A nanobody on the helices of prefoldin subunit 4

The binder covers a helical surface of prefoldin subunit 4 from Psoroptidia, formed by two stretches that lie far apart in sequence. One is rich in basic side chains, the other carries several acids, and both contribute nonpolar groups. All structures and outcomes described here come from computation, not measurement.

The target sequence is: MASIISSQSDPNKKIQIDVSNEDQQNINRFAKLNCKQEELSDKIKSIKRQMDNLEEAENELILADDFDEETSPNTNFRFMIGPTFIAVNKKEMETFIEIEKNKLKKKLDELDETLMPIKDEMSKIKSILYAKFGSNINLDSEEV

The starting binder is a nanobody of 112 residues: EVQLVESGGGLVQAGGSLRLSCVASGIDISNDDMAWYRQPPGNERDWVATINDGGTSYADSVKGRFTVSRDNAKNTLYLQMNSLEPEDTATYYCWDWDYLIWGQGTLVTVSS

Structure prediction before any mutation:
């Protein structure tokens, strides 16, 4: 039989999980940052959707050219500015689409810069908490 | 409008010192968690120092040489940088954790 002393050298090895004030602050900070990360991620998704819509509109301008054989009246495209529409030609519409795509790209870049320190801090807190608690804590996003 | 503006960067010889300032407008940073980051040329932005209500903390590469502090009367965050090395060359940014905003950056160049 192996020595009992070697198998019981640390009778406190079965540690009850104590959550210190510092651990609770880390958990609270992670939750706060996760909420903010989700908010920013939702904004990013919304902007990407708007970019996709602009690309689709751009493709429809190309297709309208392809059906130019039956161009009814000097047709103008409509572009929405706030609550109103203005009549524009194809070249003006292409320009407006490009300007809007550039605005959205700048917004995406700004959101990515804001997201970087948040993700970095969440990763650091995650490493600390998993090192202490292992499988007894779950900090993964609920995203499926 | 809320903004952070850094200043105090410049060219300094190795072994020298600089004090960076980050002046906040449109917000009161007295109770905010604040941090300094730096971006060496061609590299990613790295954490340097943090100040919050629990105190200050520093990256290993700057411990003992850099000190973060703030002056609430001037609504200003400071980074005192001593014993500067060429590896400290970077654009330095302040970051506010409560408002999630970056400053514009100030360039520090340390020559050998």
């Amino acid at each position: 039989m192996a020595s009992i002393i070697s198998s019981q050298s640390d009778p406190n090895k079965k540690i009850q999980i104590d959550v210190s004030n510092e651990d609770q602050q880390n958990i609270n900070r992670f939750a706060k940052l996760n909420c903010k990360q989700e908010e920013l991620s939702d904004k990013i998704k919304s902007i990407k959707r708007q970019m996709d819509n602009l690309e689709e509109a751009e493709n429809e301008l190309i297709l309208a050219d392809d059906f130019d054989e039956e161009t009814s009246p000097n047709t103008n495209f409509r572009f929405m500015i706030g609550p109103t529409f203005i009549a524009v030609n194809k070249k003006e519409m292409e320009t407006f689409i490009e300007i809007e795509k550039n605005k959205l790209k700048k917004k995406l870049d700004e959101l990515d810069e804001t997201l970087m320190p948040i993700k970095d801090e969440m990763s650091k807190i995650k490493s600390i908490l998993y090192a202490k608690f292992g499988s007894n804590i779950n900090l993964d996003s609920e995203e499926v | 409008e809320v903004q952070l503006v850094e200043s105090g960067g410049g060219l300094v010889q190795a072994g020298g010192s600089l004090r960076l300032s980050c002046v906040a407008s449109g917000i009161d940073i007295s109770n905010d968690d604040m941090a300094w980051y730096r971006q060496p040329p061609g590299n990613e932005r790295d954490w340097v120092a943090t100040i919050n209500d629990g105190g200050t903390s520093y990256a290993d590469s700057v411990k003992g040489r850099f000190t973060v502090s703030r002056d609430n009367a001037k609504n200003t965050l400071y980074l005192q940088m001593n014993s500067l090395e060429p590896e400290d060359t970077a654009t330095y940014y302040c970051w506010d954790w409560d408002y999630l905003i970056w400053g514009q950056g100030t360039l520090v160049t340390v020559s050998s």

Numbering runs sequentially along each chain and follows no antibody scheme. At the start, the binder's D33, in CDR1, forms a salt bridge with target R29. In CDR3, W95 lies against target T114 and P117, W97 against L33, P117, I118 and E121, and L100 against K36 and T114. The framework residues Y37, R45 and W102 together cover target E113, M116 and P117. Each variant is built on, and compared with, the working design, meaning the best one so far.

The binder edit D33Y is predicted to diminish binding sharply. A small anion paired with target R29 gives way to a bulky, neutral ring, and no reliable bound arrangement emerges. Lost charge and added bulk are both possible causes.

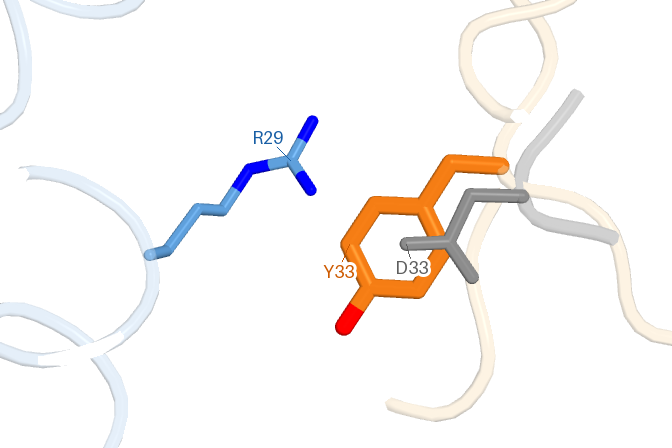
D33Y near target R29, with the old side chain in gray, the new one in orange and target residues in blue. These views use one predicted model apiece and draw its polar contacts as dashes; a bond that most other predictions lack is treated as absent in the text.

L100D scores far below the working design. Leucine rests against target K36 and T114, whereas the aspartate variant has no dependable placement. A lysine offers a hydrocarbon stem as well as a charged tip, and the result suggests that the stem matters more here.

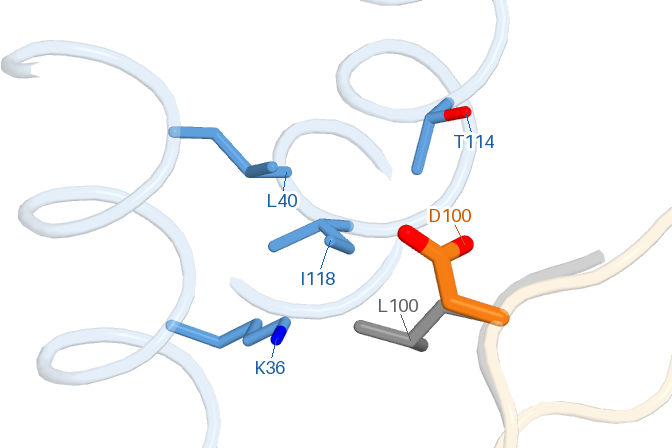
L100D laid onto the earlier design's pose, with target K36, L40, T114 and I118.

With D33T, the nanobody is expected to be a much weaker binder. The charge that paired with target R29 is gone, and the model cannot settle on a complex. Threonine is polar, but may be too short to compensate through a neutral hydrogen bond.

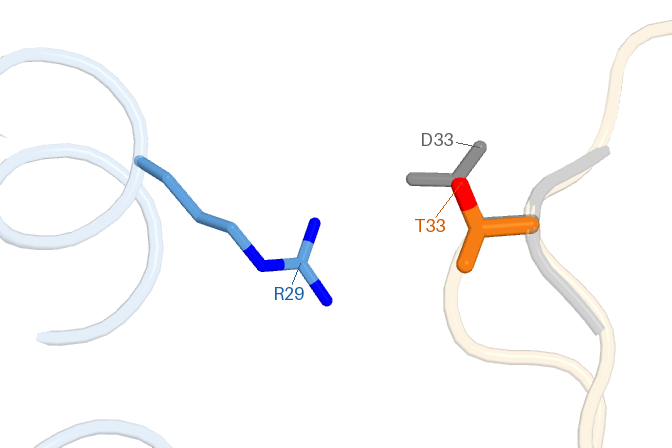
D33T laid onto the earlier design's pose, with target R29.

Together, D33Q and S57T are predicted to boost binding. Glutamine replaces the salt bridge to target R29 with a hydrogen bond, so a negative charge is not essential at this position. Position 57, in CDR2, makes no lasting target contact as serine or threonine. The longer reach of glutamine may help, but neither edit is tested alone, so neither can take the credit. Both enter the working design, in which L100 now rests only on target K36.

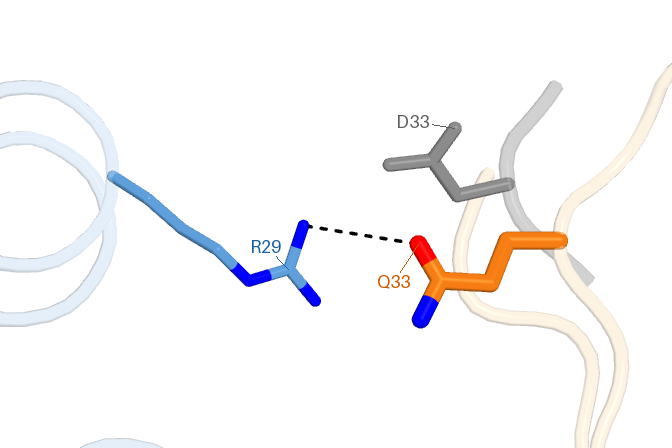
D33Q beside target R29.

L100V scores about level with the working design. Valine keeps the contact with target K36 despite being smaller. Elsewhere, binder Q33 gains a hydrogen bond to target E121, and R45 shifts from target M116 to E113. Binder W97 loses target I118 but bonds to the backbone of P117. These changes may cancel out, and leucine is retained.

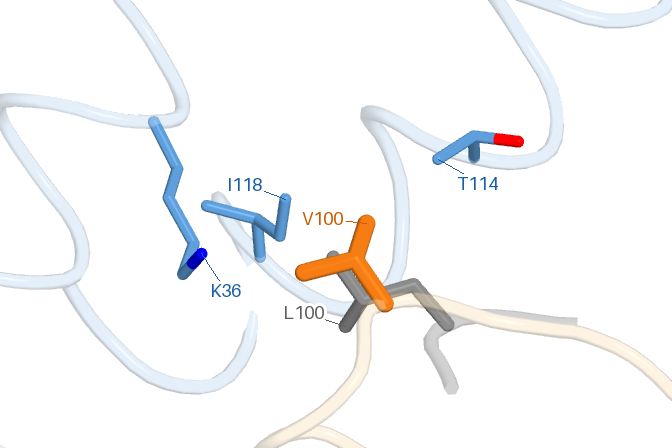
L100V with target K36, T114 and I118.

W95F is predicted to destabilize the complex severely. Tryptophan covers target T114 and P117, and with phenylalanine no convincing pose is found. Proline rings stack well on aromatic faces, but the single ring may offer too little surface.

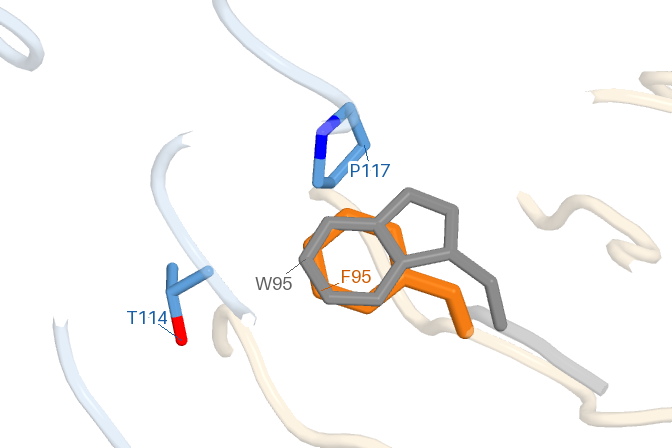
W95F with target T114 and P117.

L100I is expected to reduce affinity greatly. Leucine's contact with target K36 has no counterpart, because the variant cannot be placed with confidence. The contacts do not explain this: isoleucine is the same size as leucine and shares its branch point with the tolerated valine.

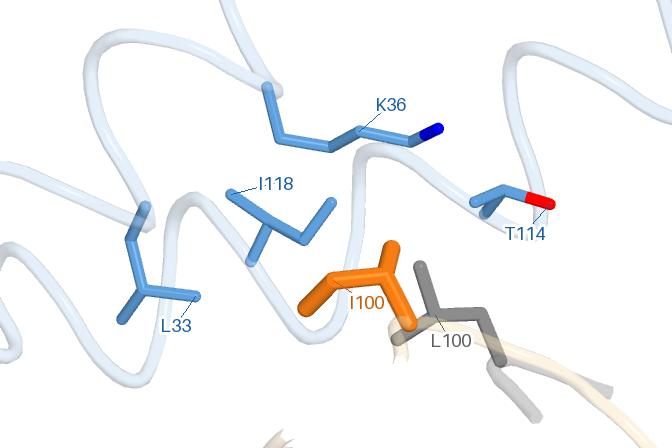
L100I with target L33, K36, T114 and I118.

The W95I variant falls far below the working design in score. The flat indole over target T114 and P117 becomes a compact, branched group, and the pose turns uncertain. Nonpolar character alone appears insufficient here.

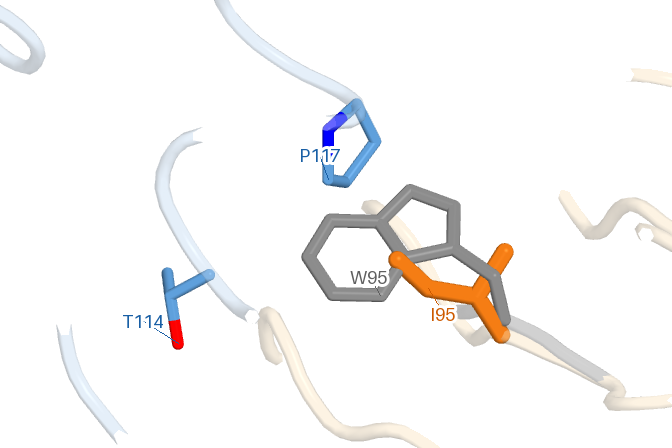
W95I laid onto the earlier design's pose, with target T114 and P117.

A large drop in binding is predicted for W95D. No credible complex is modelled once a carboxylate replaces the indole. Aspartate is costly to strip of water, and target T114 and P117 offer no countercharge, though the lost ring surface could be reason enough.

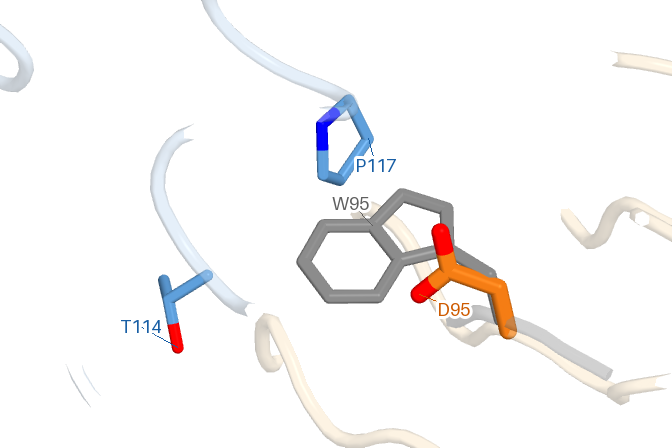
W95D laid onto the earlier design's pose, with target T114 and P117.

L100N is expected to make a far weaker binder. Asparagine is close to leucine in size, but puts a polar amide where hydrocarbon met target K36, and its position on the target is unresolved. Since aspartate fares similarly, short polar groups seem ill suited here, charged or not.

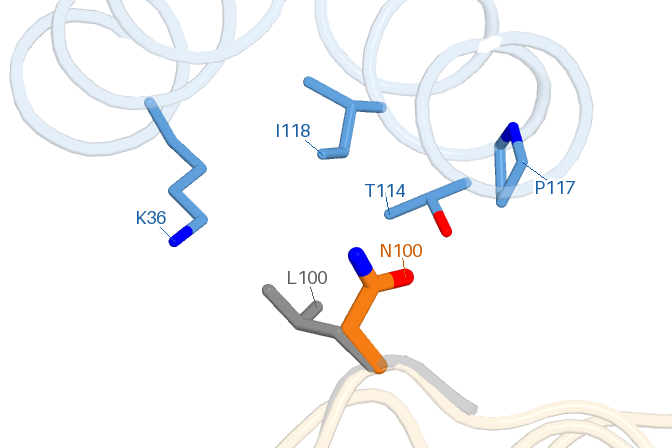
L100N laid onto the earlier design's pose, with target K36, T114, P117 and I118.

L100M is predicted to enhance affinity. Where leucine touches only target K36, methionine reaches K36, T114 and I118, spanning both stretches of the site. Its long, unbranched, flexible chain probably adapts to a space that branched side chains fill less well. M100 joins the working design.

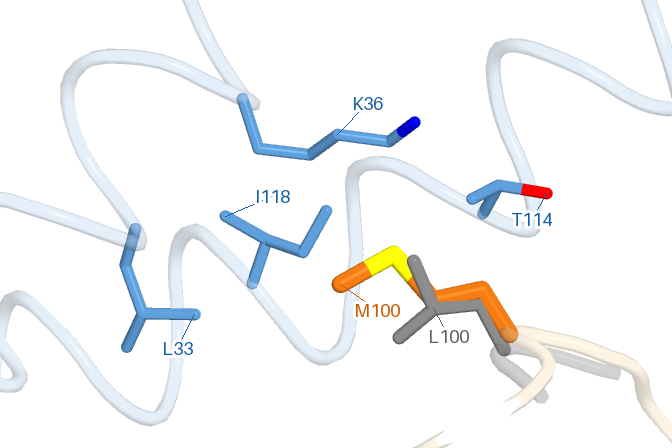
L100M with target L33, K36, T114 and I118.

Q33R scores far below this working design. Glutamine hydrogen-bonds to target R29, while the arginine variant yields no trustworthy pose. Repulsion between the two arginines is a plausible cause, evidently not offset by the nearby target E121.

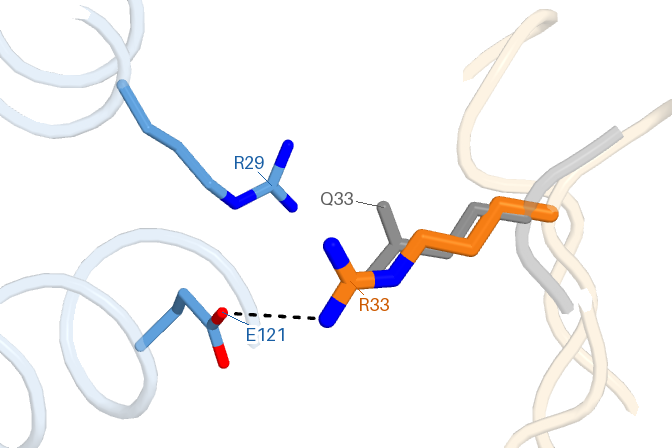
Q33R with target R29 and E121.

For M100H, the prediction is a strongly destabilized complex. Methionine's contacts with target K36, T114 and I118 give way to an ill-defined arrangement. A rigid, polar imidazole is probably a poor substitute for a pliable nonpolar chain.

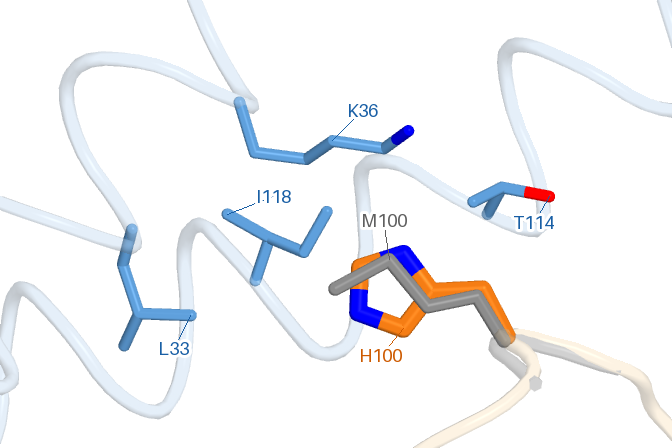
M100H laid onto the earlier design's pose, with target L33, K36, T114 and I118.

W95F, now in the design carrying M100, is again predicted to diminish binding steeply. With the indole removed from target T114 and P117, the model finds no secure placement. The added packing at position 100 does not appear to relax the need for tryptophan.

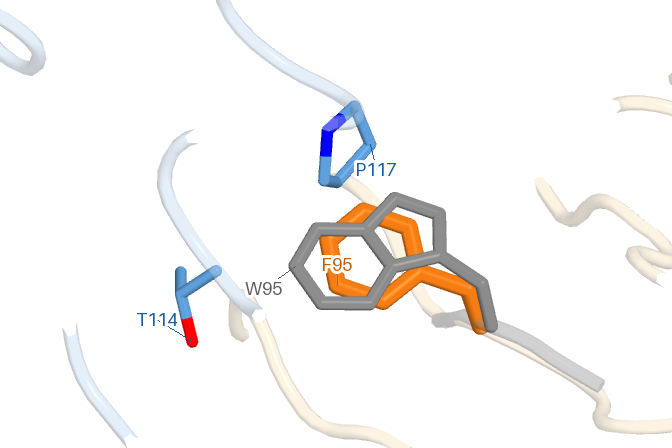
W95F with target T114 and P117.

The pair Q33I and M100F is expected to reduce affinity substantially. Isoleucine cannot keep glutamine's hydrogen bond and only grazes target R29, against which binder W97 now lies. Phenylalanine keeps target K36 and I118, adds K32 and L33, and loses T114. Touching more residues therefore does not guarantee a better design. The lost hydrogen bond, the shifted packing or both could be responsible.

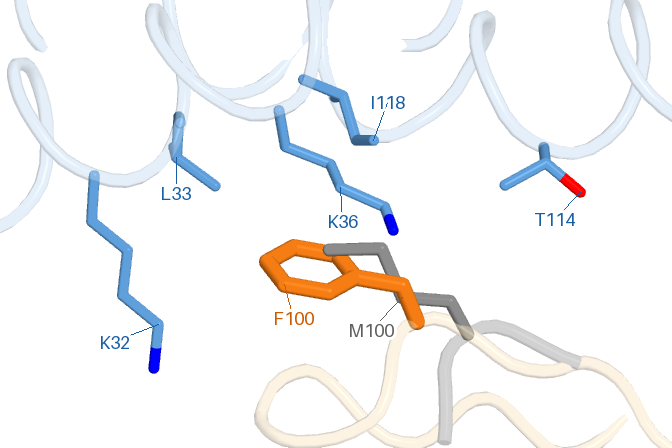
M100F with target K32, L33, K36, T114 and I118.

W97Y is predicted to stabilize the complex. Tyrosine keeps tryptophan's contacts with target L33, P117 and E121 but gives up I118. Around it, binder Q33 moves its hydrogen bond from target R29 to E121, binder N52 comes to rest against target R29, and binder Y37 gains a hydrogen bond to target D120. The smaller ring may let the nanobody settle so that these neighbours engage. Y97 is kept.

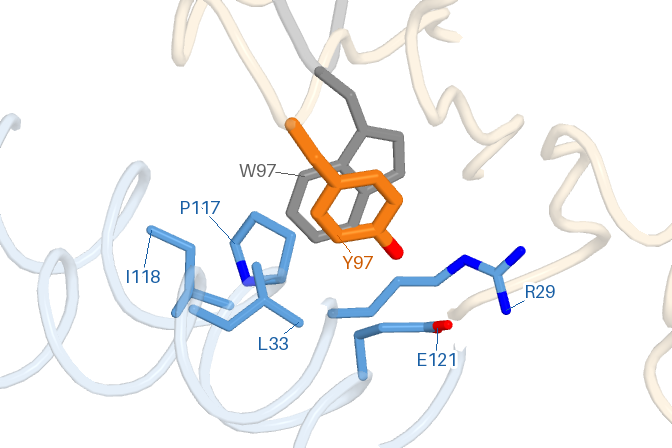
W97Y with target R29, L33, P117, I118 and E121.

The best design overall carries D33Q, S57T, W97Y and L100M. It scores far above the start, although its modelled interface is only moderately certain.

Its sequence is: EVQLVESGGGLVQAGGSLRLSCVASGIDISNDQMAWYRQPPGNERDWVATINDGGTTYADSVKGRFTVSRDNAKNTLYLQMNSLEPEDTATYYCWDYDYMIWGQGTLVTVSS

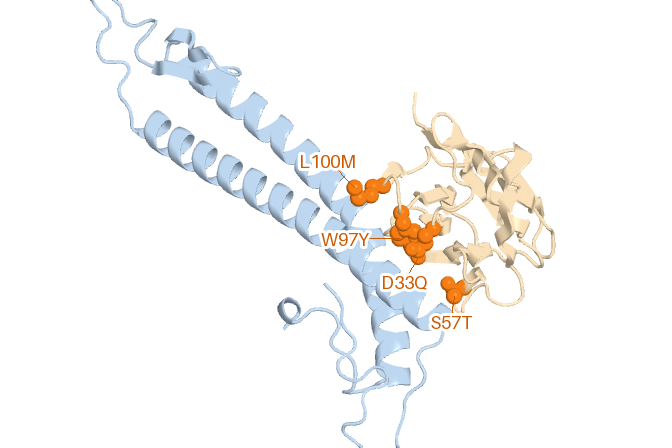
The whole final complex, with the target in pale blue, the binder in pale orange and the side chains that differ from the start as orange spheres.

On this target, the predictions favor a nonpolar centre with a polar rim. At the centre, binder position 95 calls for the broad face of tryptophan over target T114, P117 and I118. Position 97 does better with tyrosine than tryptophan against target L33, P117 and E121, and position 100 does best with flexible methionine between target K36, T114 and I118. The framework residues Y37, R45 and W102 extend this packing over target M116.

At the rim, the binder's Q33 and Y37 hydrogen-bond to target E121 and D120, and its W102 to the backbone of target E113. Binder N52 and D53 engage target R29, D98 pairs with target K32, and W47 rests on target K124. Of these rim positions only 33 is varied, and it accepts glutamine or aspartate. The predictions argue against tyrosine, threonine or arginine at 33, smaller side chains at 95, and polar residues or isoleucine at 100, as well as isoleucine at 33 combined with phenylalanine at 100.